# An antibody Fv against a secretion system sorting domain

The binder covers a patch of strands and loops on a Bacteroidota protein containing a secretion system C-terminal sorting domain. The binder is an antibody Fv, and each chain is numbered sequentially.

Target sequence: MELKNTSTLTIHLEYIPESENALFDICDFNGRVLKTGEINISGITEIEVGEIPAGSYMIYILDGTLIERRRITI

Starting design: VH: EVQLVESGGGLVQPGGSLRLSCAASGYTFSDYDTHWVRQAPGKGLEWIGGIYIDDGLTIFSPKFKGRFTISADTSKNTAYLQMNSLRAEDTAVYYCARRNDRGIIDYWGQGTLVTVSS VL: DIQMTQSPSSLSASVGDRVTITCRASSSKFLDMVHWYQQKPGKAPKLLIYSATNLQSGVPSRFSGSRSGTDFTLTISSLQPEDFATYYCQQGYNILTFGQGTKVEIK

In silico complex, binder last:
Amino acid sequence: MELKNTSTLTIHLEYIPESENALFDICDFNGRVLKTGEINISGITEIEVGEIPAGSYMIYILDGTLIERRRITI
Amino acid sequence: EVQLVESGGGLVQPGGSLRLSCAASGYTFSDYDTHWVRQAPGKGLEWIGGIYIDDGLTIFSPKFKGRFTISADTSKNTAYLQMNSLRAEDTAVYYCARRNDRGIIDYWGQGTLVTVSS
Amino acid sequence: DIQMTQSPSSLSASVGDRVTITCRASSSKFLDMVHWYQQKPGKAPKLLIYSATNLQSGVPSRFSGSRSGTDFTLTISSLQPEDFATYYCQQGYNILTFGQGTKVEIK
């Protein structure tokens, strides 16, 4: 699944949470967490990524006991 | 019947290299991640790294980055662990394991022994 | 940076005993994703409990998992002869980390 980047500063993450407190982490492939935020209950989460260097990353969505992962390119 | 079968272990001299194979069957290989975990004699489990089969990207424990590389050949349903500059402390049973799309390691191979003898 | 502290490192118990094993996460990034594995001598690990509380298919119901804050517990309600093994917790979705293991031995 791919995230759509509507600008070089923002990514639109489409995910409808099953819990009230779902979170995301953007991680590099060295194990470092670069950004964390809350999943918007609406199912559209806007993520500012301007401070993250260009490259490939993984978004992990943590929704109660559910984990989903998605590849992104910034 | 999900199966993972490691091979390629054996005796190797310090400073040497060895490539381990993990042959997967009973599932769609590219739908899952493949990980390597080792266990030194009498010790606990130590995660080495993994590969996202669908695009070939790898992730490693910082301890192993640089000496070890992970690759896969999707035409053979096989993942590989290349180990270089081996040391006595690398002596262990090496397991490959499948990680599902929920991030859970749900199946393991039976392991292959690597002995690094000085 | 996630670290797992597993305790005890070993224990002795009799068939029929209730056994509890604990893992503590050093930092909770809101993860409810501690998994438990059983490993018998000479064998590969086997998944028992995933996502803290869910029993893997084919695992006997005497095994259960629970969470309280950053403390995760594996419970064997009535120990059976085949349960003498080493148990590991594991956390992490990016970098994976195993606990040190708990060896359960016959008394």

The target's strands present a largely hydrophobic surface of L23, C27, M58, Y60, L62 and I67, along with acidic D25 and basic R69 and R71. Its loops add F29, N30, G31 and T65. The heavy chain meets the arginines and F29, while the light chain covers D25, C27, Y60 and their neighbors.

All structures and binding changes here come from a computational model assessing predicted interfaces, and none is measured. Each mutant is built on the running best, initially the starting design, and compared with it.

## 1. Heavy-chain positions 33 and 55

This mutant changes heavy-chain D to P at position 33 and D to E at position 55. All told, it is predicted to bind far more weakly and is set aside.

The two aspartates form salt bridges with target R69 and R71, respectively. Glutamate keeps its charge, whereas proline removes it and constrains CDR-H1. That makes proline the likelier cause, although no reliable complex emerges to confirm it.

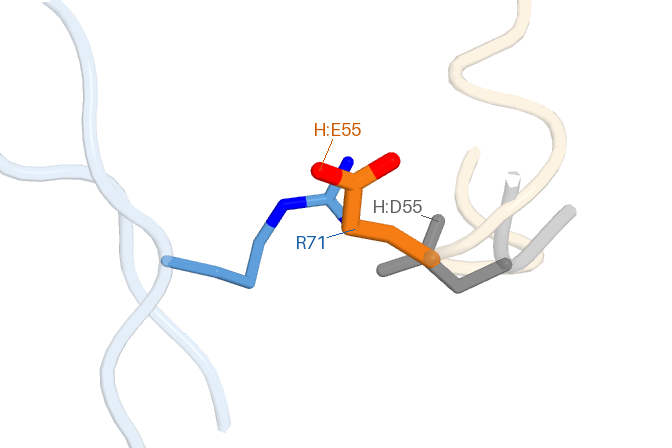
Heavy-chain D55E near target R71, with the mutant overlaid on the earlier pose, the old side chain gray, the new one orange and target residues blue. These views use one predicted model apiece and draw its polar contacts as dashes; the discussion ignores those that don't recur across predictions.

## 2. Heavy-chain position 52 and light-chain position 93

Heavy-chain Y to R at position 52, with light-chain Y to L at position 93, greatly weakens predicted binding. Neither is kept.

Heavy-chain Y52, in CDR-H2, rests against target F29, M58, R69 and R71 and hydrogen-bonds to Y60. Light-chain Y93, in CDR-L3, lies against target C27 and hydrogen-bonds to D25 and, through its own backbone, to Y60. The mutant's placement is uncertain, but adding an arginine beside the target's arginines plausibly causes repulsion.

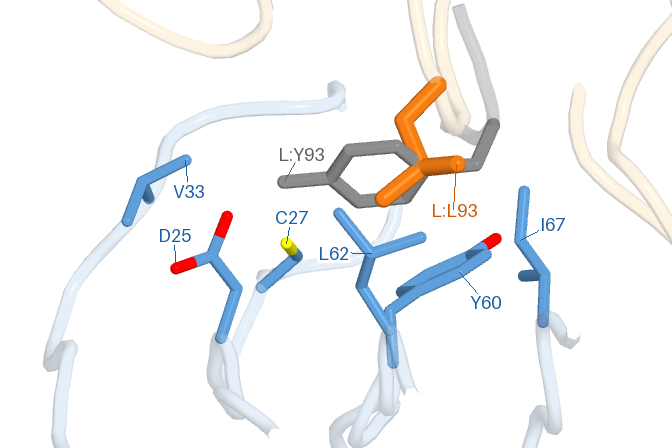
Light-chain Y93L with target D25, C27 and Y60.

## 3. Heavy-chain positions 52 and 53 and light-chain position 94

The mutations are heavy-chain Y to F at position 52 and I to T at position 53, and light-chain N to F at position 94. In silico, affinity declines steeply, and the running best stands.

Heavy-chain F52 lacks the hydroxyl that bonds to target Y60, while position 53 has no consistent contact to lose. Light-chain N94 nestles against target C27, G31 and Y60, where a ring may be too bulky. Without a dependable pose, the effects cannot be separated.

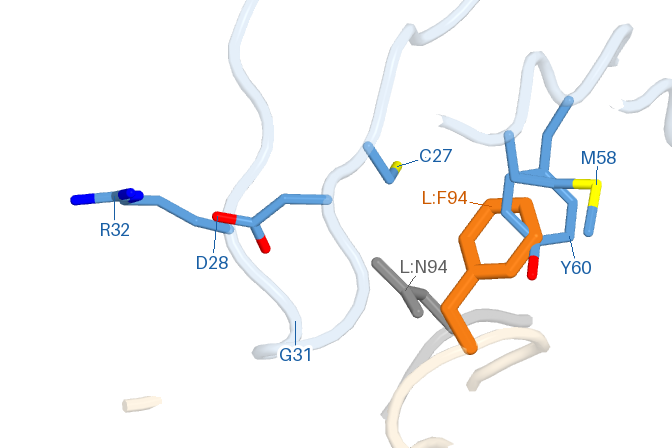
Light-chain N94F, overlaid on the earlier pose, near target C27, G31 and Y60.

## 4. Heavy-chain position 55 and light-chain position 93

Heavy-chain D to V at position 55 accompanies light-chain Y to L at position 93. There is reason to expect binding that is neither stronger nor weaker, and the running best stays.

Heavy-chain V55 trades the salt bridge to target R71 for packing against F29, S56 and R71. Light-chain L93 gives up target D25 but keeps C27 and Y60. New packing may offset the lost polar contacts, so neither original side chain seems indispensable.

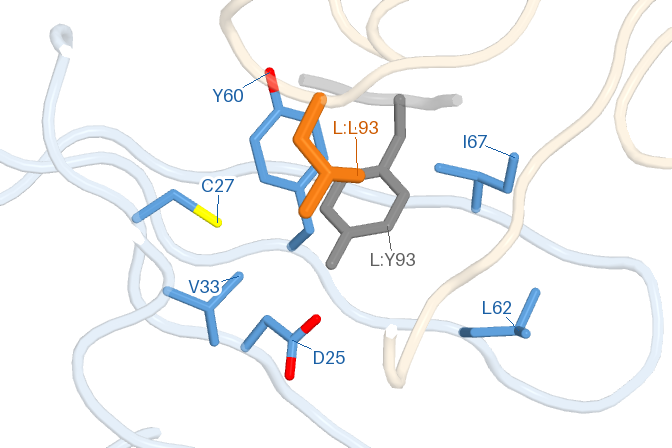
Light-chain Y93L beside target D25, C27 and Y60.

## 5. Heavy-chain positions 33 and 59

For heavy-chain D to E at position 33 and I to F at position 59, the computed verdict is neutral. Neither is adopted.

Heavy-chain E33 preserves the salt bridge to target R69, and heavy-chain F59 touches target F29 as isoleucine does. Contacts shift elsewhere, but both sites keep their chemical character, which probably explains the tolerance.

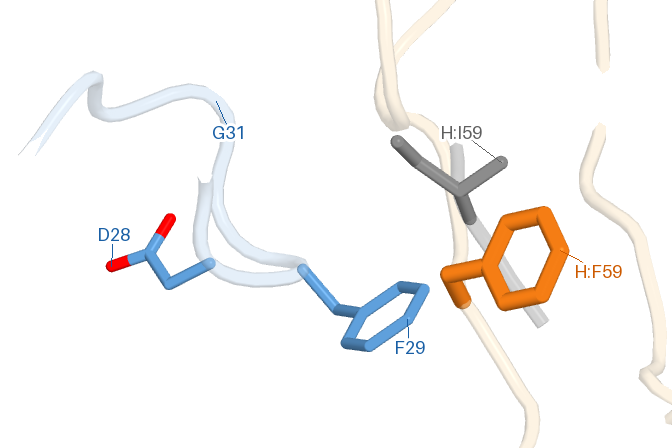
Heavy-chain I59F with target D28, F29 and G31.

## 6. Heavy-chain position 57 and light-chain position 93

Heavy-chain L to F at position 57, with light-chain Y to L at position 93, is likely detrimental to binding and is dropped.

Heavy-chain L57 lies against target F29 and R71, and the mutant has no well-defined pose. Since the light-chain mutation is tolerated in mutant 4, suspicion falls on the larger, rigid ring at position 57 or on the combination.

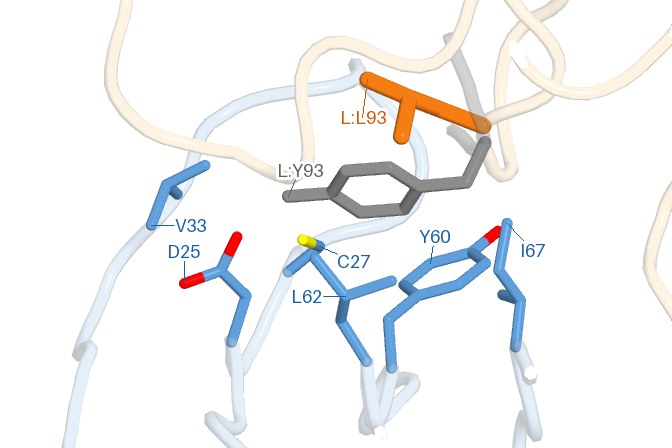
Light-chain Y93L among target D25, C27, Y60 and L62.

## 7. Heavy-chain position 33 and light-chain position 93

This mutant carries heavy-chain D to Y at position 33 and light-chain Y to Q at position 93. Overall, it is modelled as binding much more weakly and goes no further.

Tyrosine cannot reproduce the salt bridge to target R69, and glutamine offers less hydrophobic surface to target C27 and Y60. Either could matter, as the modelled complex is too uncertain to read.

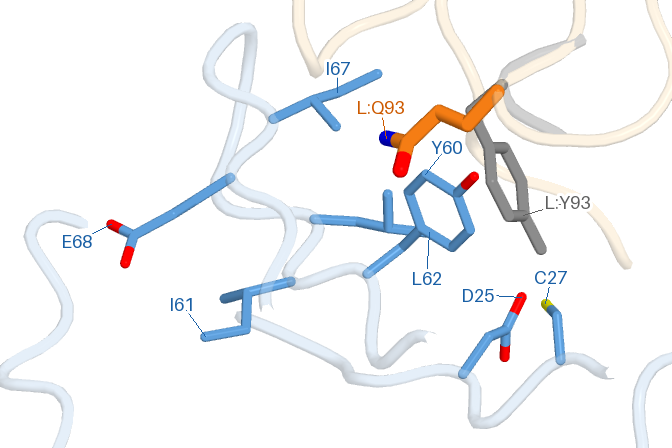
Light-chain Y93Q, overlaid on the earlier pose, near target D25, C27 and Y60.

## 8. Heavy-chain positions 33 and 59

Heavy-chain D to W at position 33, with I to M at position 59, sharply weakens predicted binding. The pair is discarded.

No trustworthy pose results. Methionine remains a hydrophobic partner for target F29, so the likelier problem is a bulky, uncharged tryptophan replacing the acid opposite target R69.

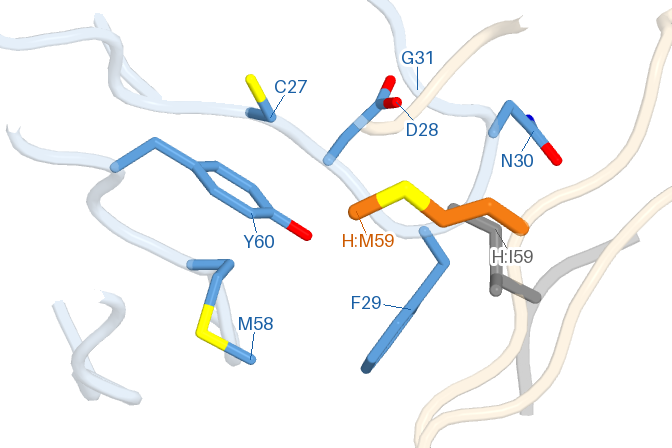
Heavy-chain I59M near target F29, M58 and Y60.

## 9. Heavy-chain position 52 and light-chain position 93

Y changes to F at both heavy-chain position 52 and light-chain position 93. Computed affinity falls far below that of the running best, which is retained.

The rings survive, but the hydroxyls that bond to target Y60 and D25 do not, and the placement becomes unreliable. Mutant 4 loses both bonds at no apparent cost, so their loss alone does not explain this result.

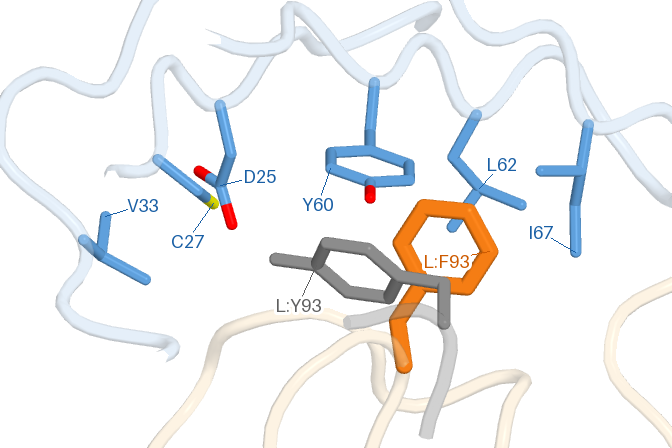
Light-chain Y93F with target D25, C27 and Y60.

## 10. Heavy-chain positions 52 and 58

Heavy-chain Y to R at position 52, with T to N at position 58, can be expected to make binding far weaker. Neither carries forward.

Heavy-chain T58 only grazes target F29, whereas position 52 is deeply engaged. As in mutant 2, the pose is unresolved, consistent with a positive charge being unwelcome beside target R69 and R71.

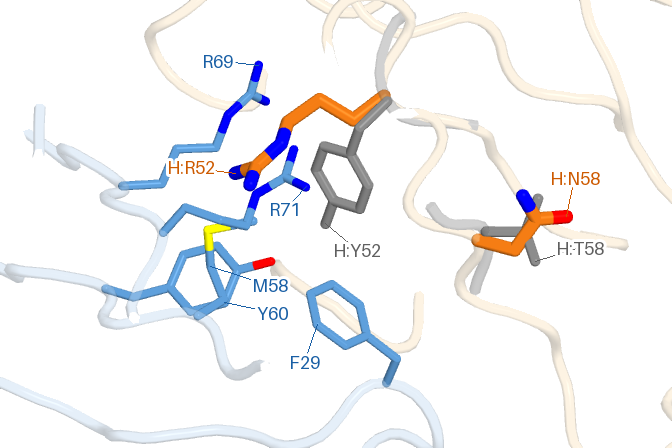
Heavy-chain Y52R and T58N, overlaid on the earlier pose, near target F29, R69 and R71.

## 11. Light-chain positions 94 and 95

For light-chain N to P at position 94 and I to V at position 95, the prediction is unfavorable, and the running best is unchanged.

Both original residues touch target G31, and light-chain N94 also meets C27 and Y60. Proline may distort CDR-L3 while valine shortens its reach, but no firm pose is available to check.

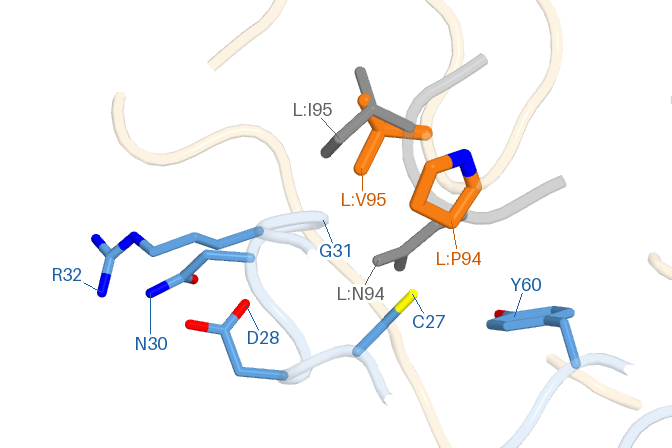
Light-chain N94P and I95V near target C27, G31 and Y60.

## 12. Heavy-chain positions 52 and 103

Heavy-chain Y to F at position 52, with G to L at position 103, is likely beneficial for binding. This mutant becomes the running best.

Heavy-chain F52 keeps target F29, M58 and R69 but loses R71 and the hydrogen bond to Y60. In CDR-H3, where glycine makes no lasting contact, L103 now packs against target Y60, I67 and R69. Covering that largely hydrophobic surface plausibly drives the gain, especially as F52 also appears in the unfavorable mutants 3 and 9, but leucine is not tested alone.

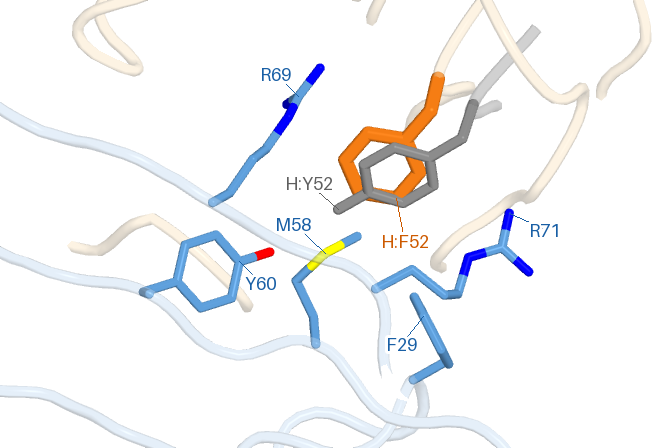
Heavy-chain Y52F with target F29, M58, Y60, R69 and R71.

## 13. Heavy-chain position 101 and light-chain positions 29 and 32

The mutations are heavy-chain D to S at position 101, and light-chain K to S at position 29 and D to G at position 32. Taken together, they give far stronger predicted binding and form the new running best.

Local contacts explain little. Heavy-chain position 101 skims target I67 before and after, light-chain S29 mostly gives up lysine's packing on target T36, and light-chain position 32 stays disengaged.

Elsewhere, heavy-chain D54 gains a salt bridge to target R69, and heavy-chain R102 meets target T65 and hydrogen-bonds to its backbone. Some contacts with target L23, F29 and N30 lapse. Smaller, uncharged side chains may let the loops settle differently.

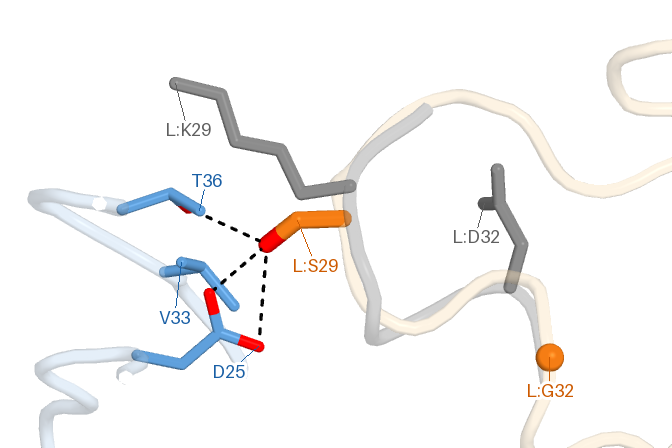
Light-chain K29S and D32G near target D25, V33 and T36, with the previous binder overlaid on the mutant's pose.

## 14. Heavy-chain positions 52 and 57 and light-chain position 30

Heavy-chain F to Y at position 52 and L to D at position 57, with light-chain F to Y at position 30, greatly weaken modelled binding. None is kept.

Heavy-chain Y52 regains the hydrogen bond to target Y60 but leaves M58. Heavy-chain D57 forms a salt bridge with target R71 but leaves F29, and light-chain position 30 remains marginal. Light-chain packing on target I67 and F29 also disappears. The new polar bonds apparently fail to repay the lost hydrophobic contact.

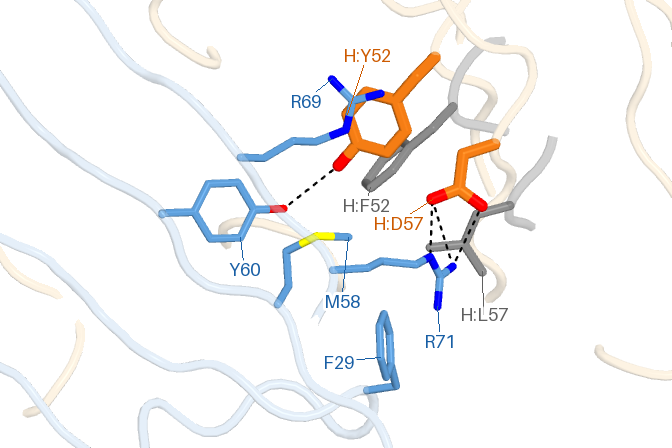
Heavy-chain L57D and F52Y with target F29, M58, Y60 and R71.

## 15. Heavy-chain positions 33, 99 and 103

This heavy-chain mutant changes D to L at position 33, R to T at position 99 and L to I at position 103. In silico, affinity drops markedly, so the running best holds.

Removing heavy-chain R99 should relieve repulsion from target R69, but the salt bridge from position 33 goes too. Isoleucine may also fit target Y60 and I67 differently from leucine. The pose is uncertain, though the result echoes every other loss of the acid at position 33.

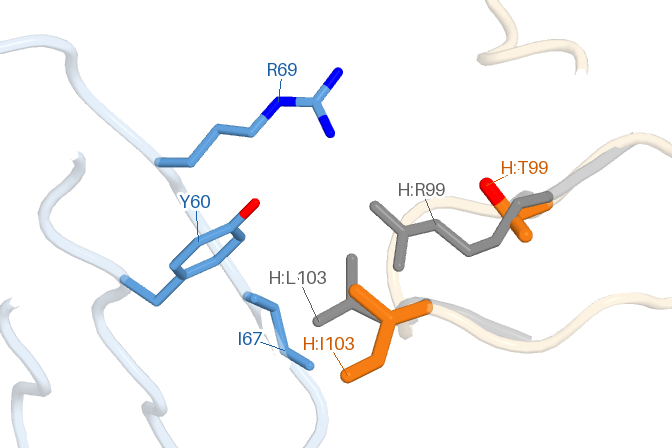
Heavy-chain L103I and R99T, overlaid on the earlier pose, near target Y60, I67 and R69.

## 16. Light-chain positions 30 and 31

Light-chain F to L at position 30, with L to H at position 31, is expected to make binding stronger. Both are carried forward.

In CDR-L1, position 30 remains peripheral, and L31 has no stable contact in the running best. H31 hydrogen-bonds to target D25 and packs against D25 and L62, while light-chain M33 shifts from target I67 to L62. Histidine's polar ring suits an acid beside a hydrophobic residue and is the likelier contributor, although it is not isolated.

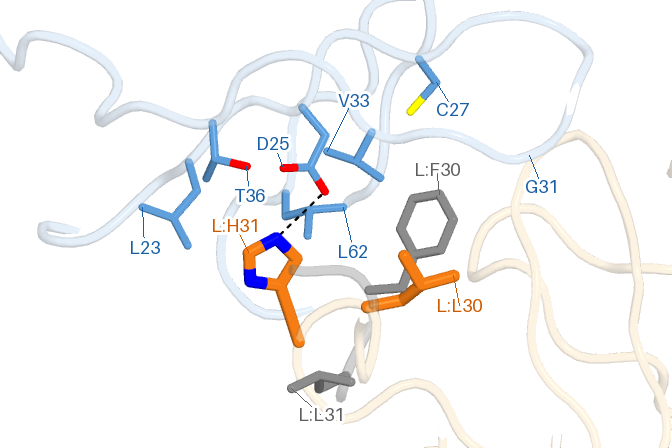
Light-chain L31H and F30L with target D25, V33 and L62.

## The final design and what the target favors

Mutant 16 is the overall best, predicted to bind far more strongly than the starting design and with a confidently modelled interface. It combines the mutations of mutants 12, 13 and 16.

Final design: VH: EVQLVESGGGLVQPGGSLRLSCAASGYTFSDYDTHWVRQAPGKGLEWIGGIFIDDGLTIFSPKFKGRFTISADTSKNTAYLQMNSLRAEDTAVYYCARRNSRLIIDYWGQGTLVTVSS VL: DIQMTQSPSSLSASVGDRVTITCRASSSSLHGMVHWYQQKPGKAPKLLIYSATNLQSGVPSRFSGSRSGTDFTLTISSLQPEDFATYYCQQGYNILTFGQGTKVEIK

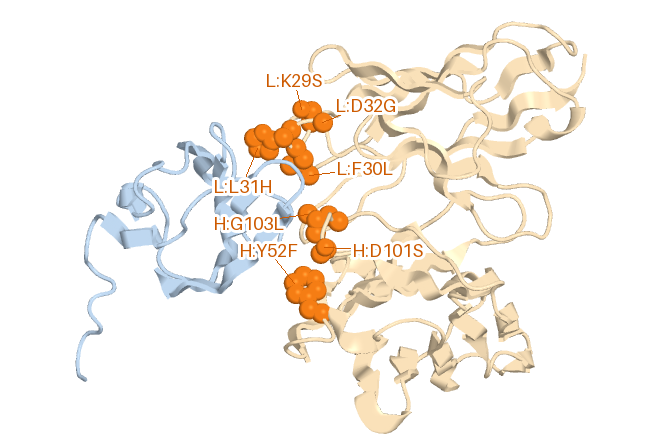
The whole final complex, with the target pale blue, the binder pale orange and side chains that differ from the start as orange spheres.

The predictions favor acids facing the target's arginines: heavy-chain D33 and D54 at R69, and D55 at R71. Position 33 appears the most demanding, since only the mutant with glutamate there holds level, whereas position 55 can tolerate valine.

They also favor hydrophobic cover from the heavy chain, with F52 on target M58, L57 and I59 on F29, and L103 on Y60 and I67. In the light chain, the polar rings of H31 and Y93 bond to target D25, M33 covers L62, and N94 and I95 lie along the loop bearing F29. Small, uncharged residues at heavy-chain position 101 and light-chain positions 29 and 32 are favored as a group.

Because every mutant combines changes, the cautions are inferences. The predictions argue against removing the heavy-chain acid at position 33, placing arginine at 52, or exchanging leucine at 57 for an acid or a ring. They also discourage proline or phenylalanine at light-chain position 94.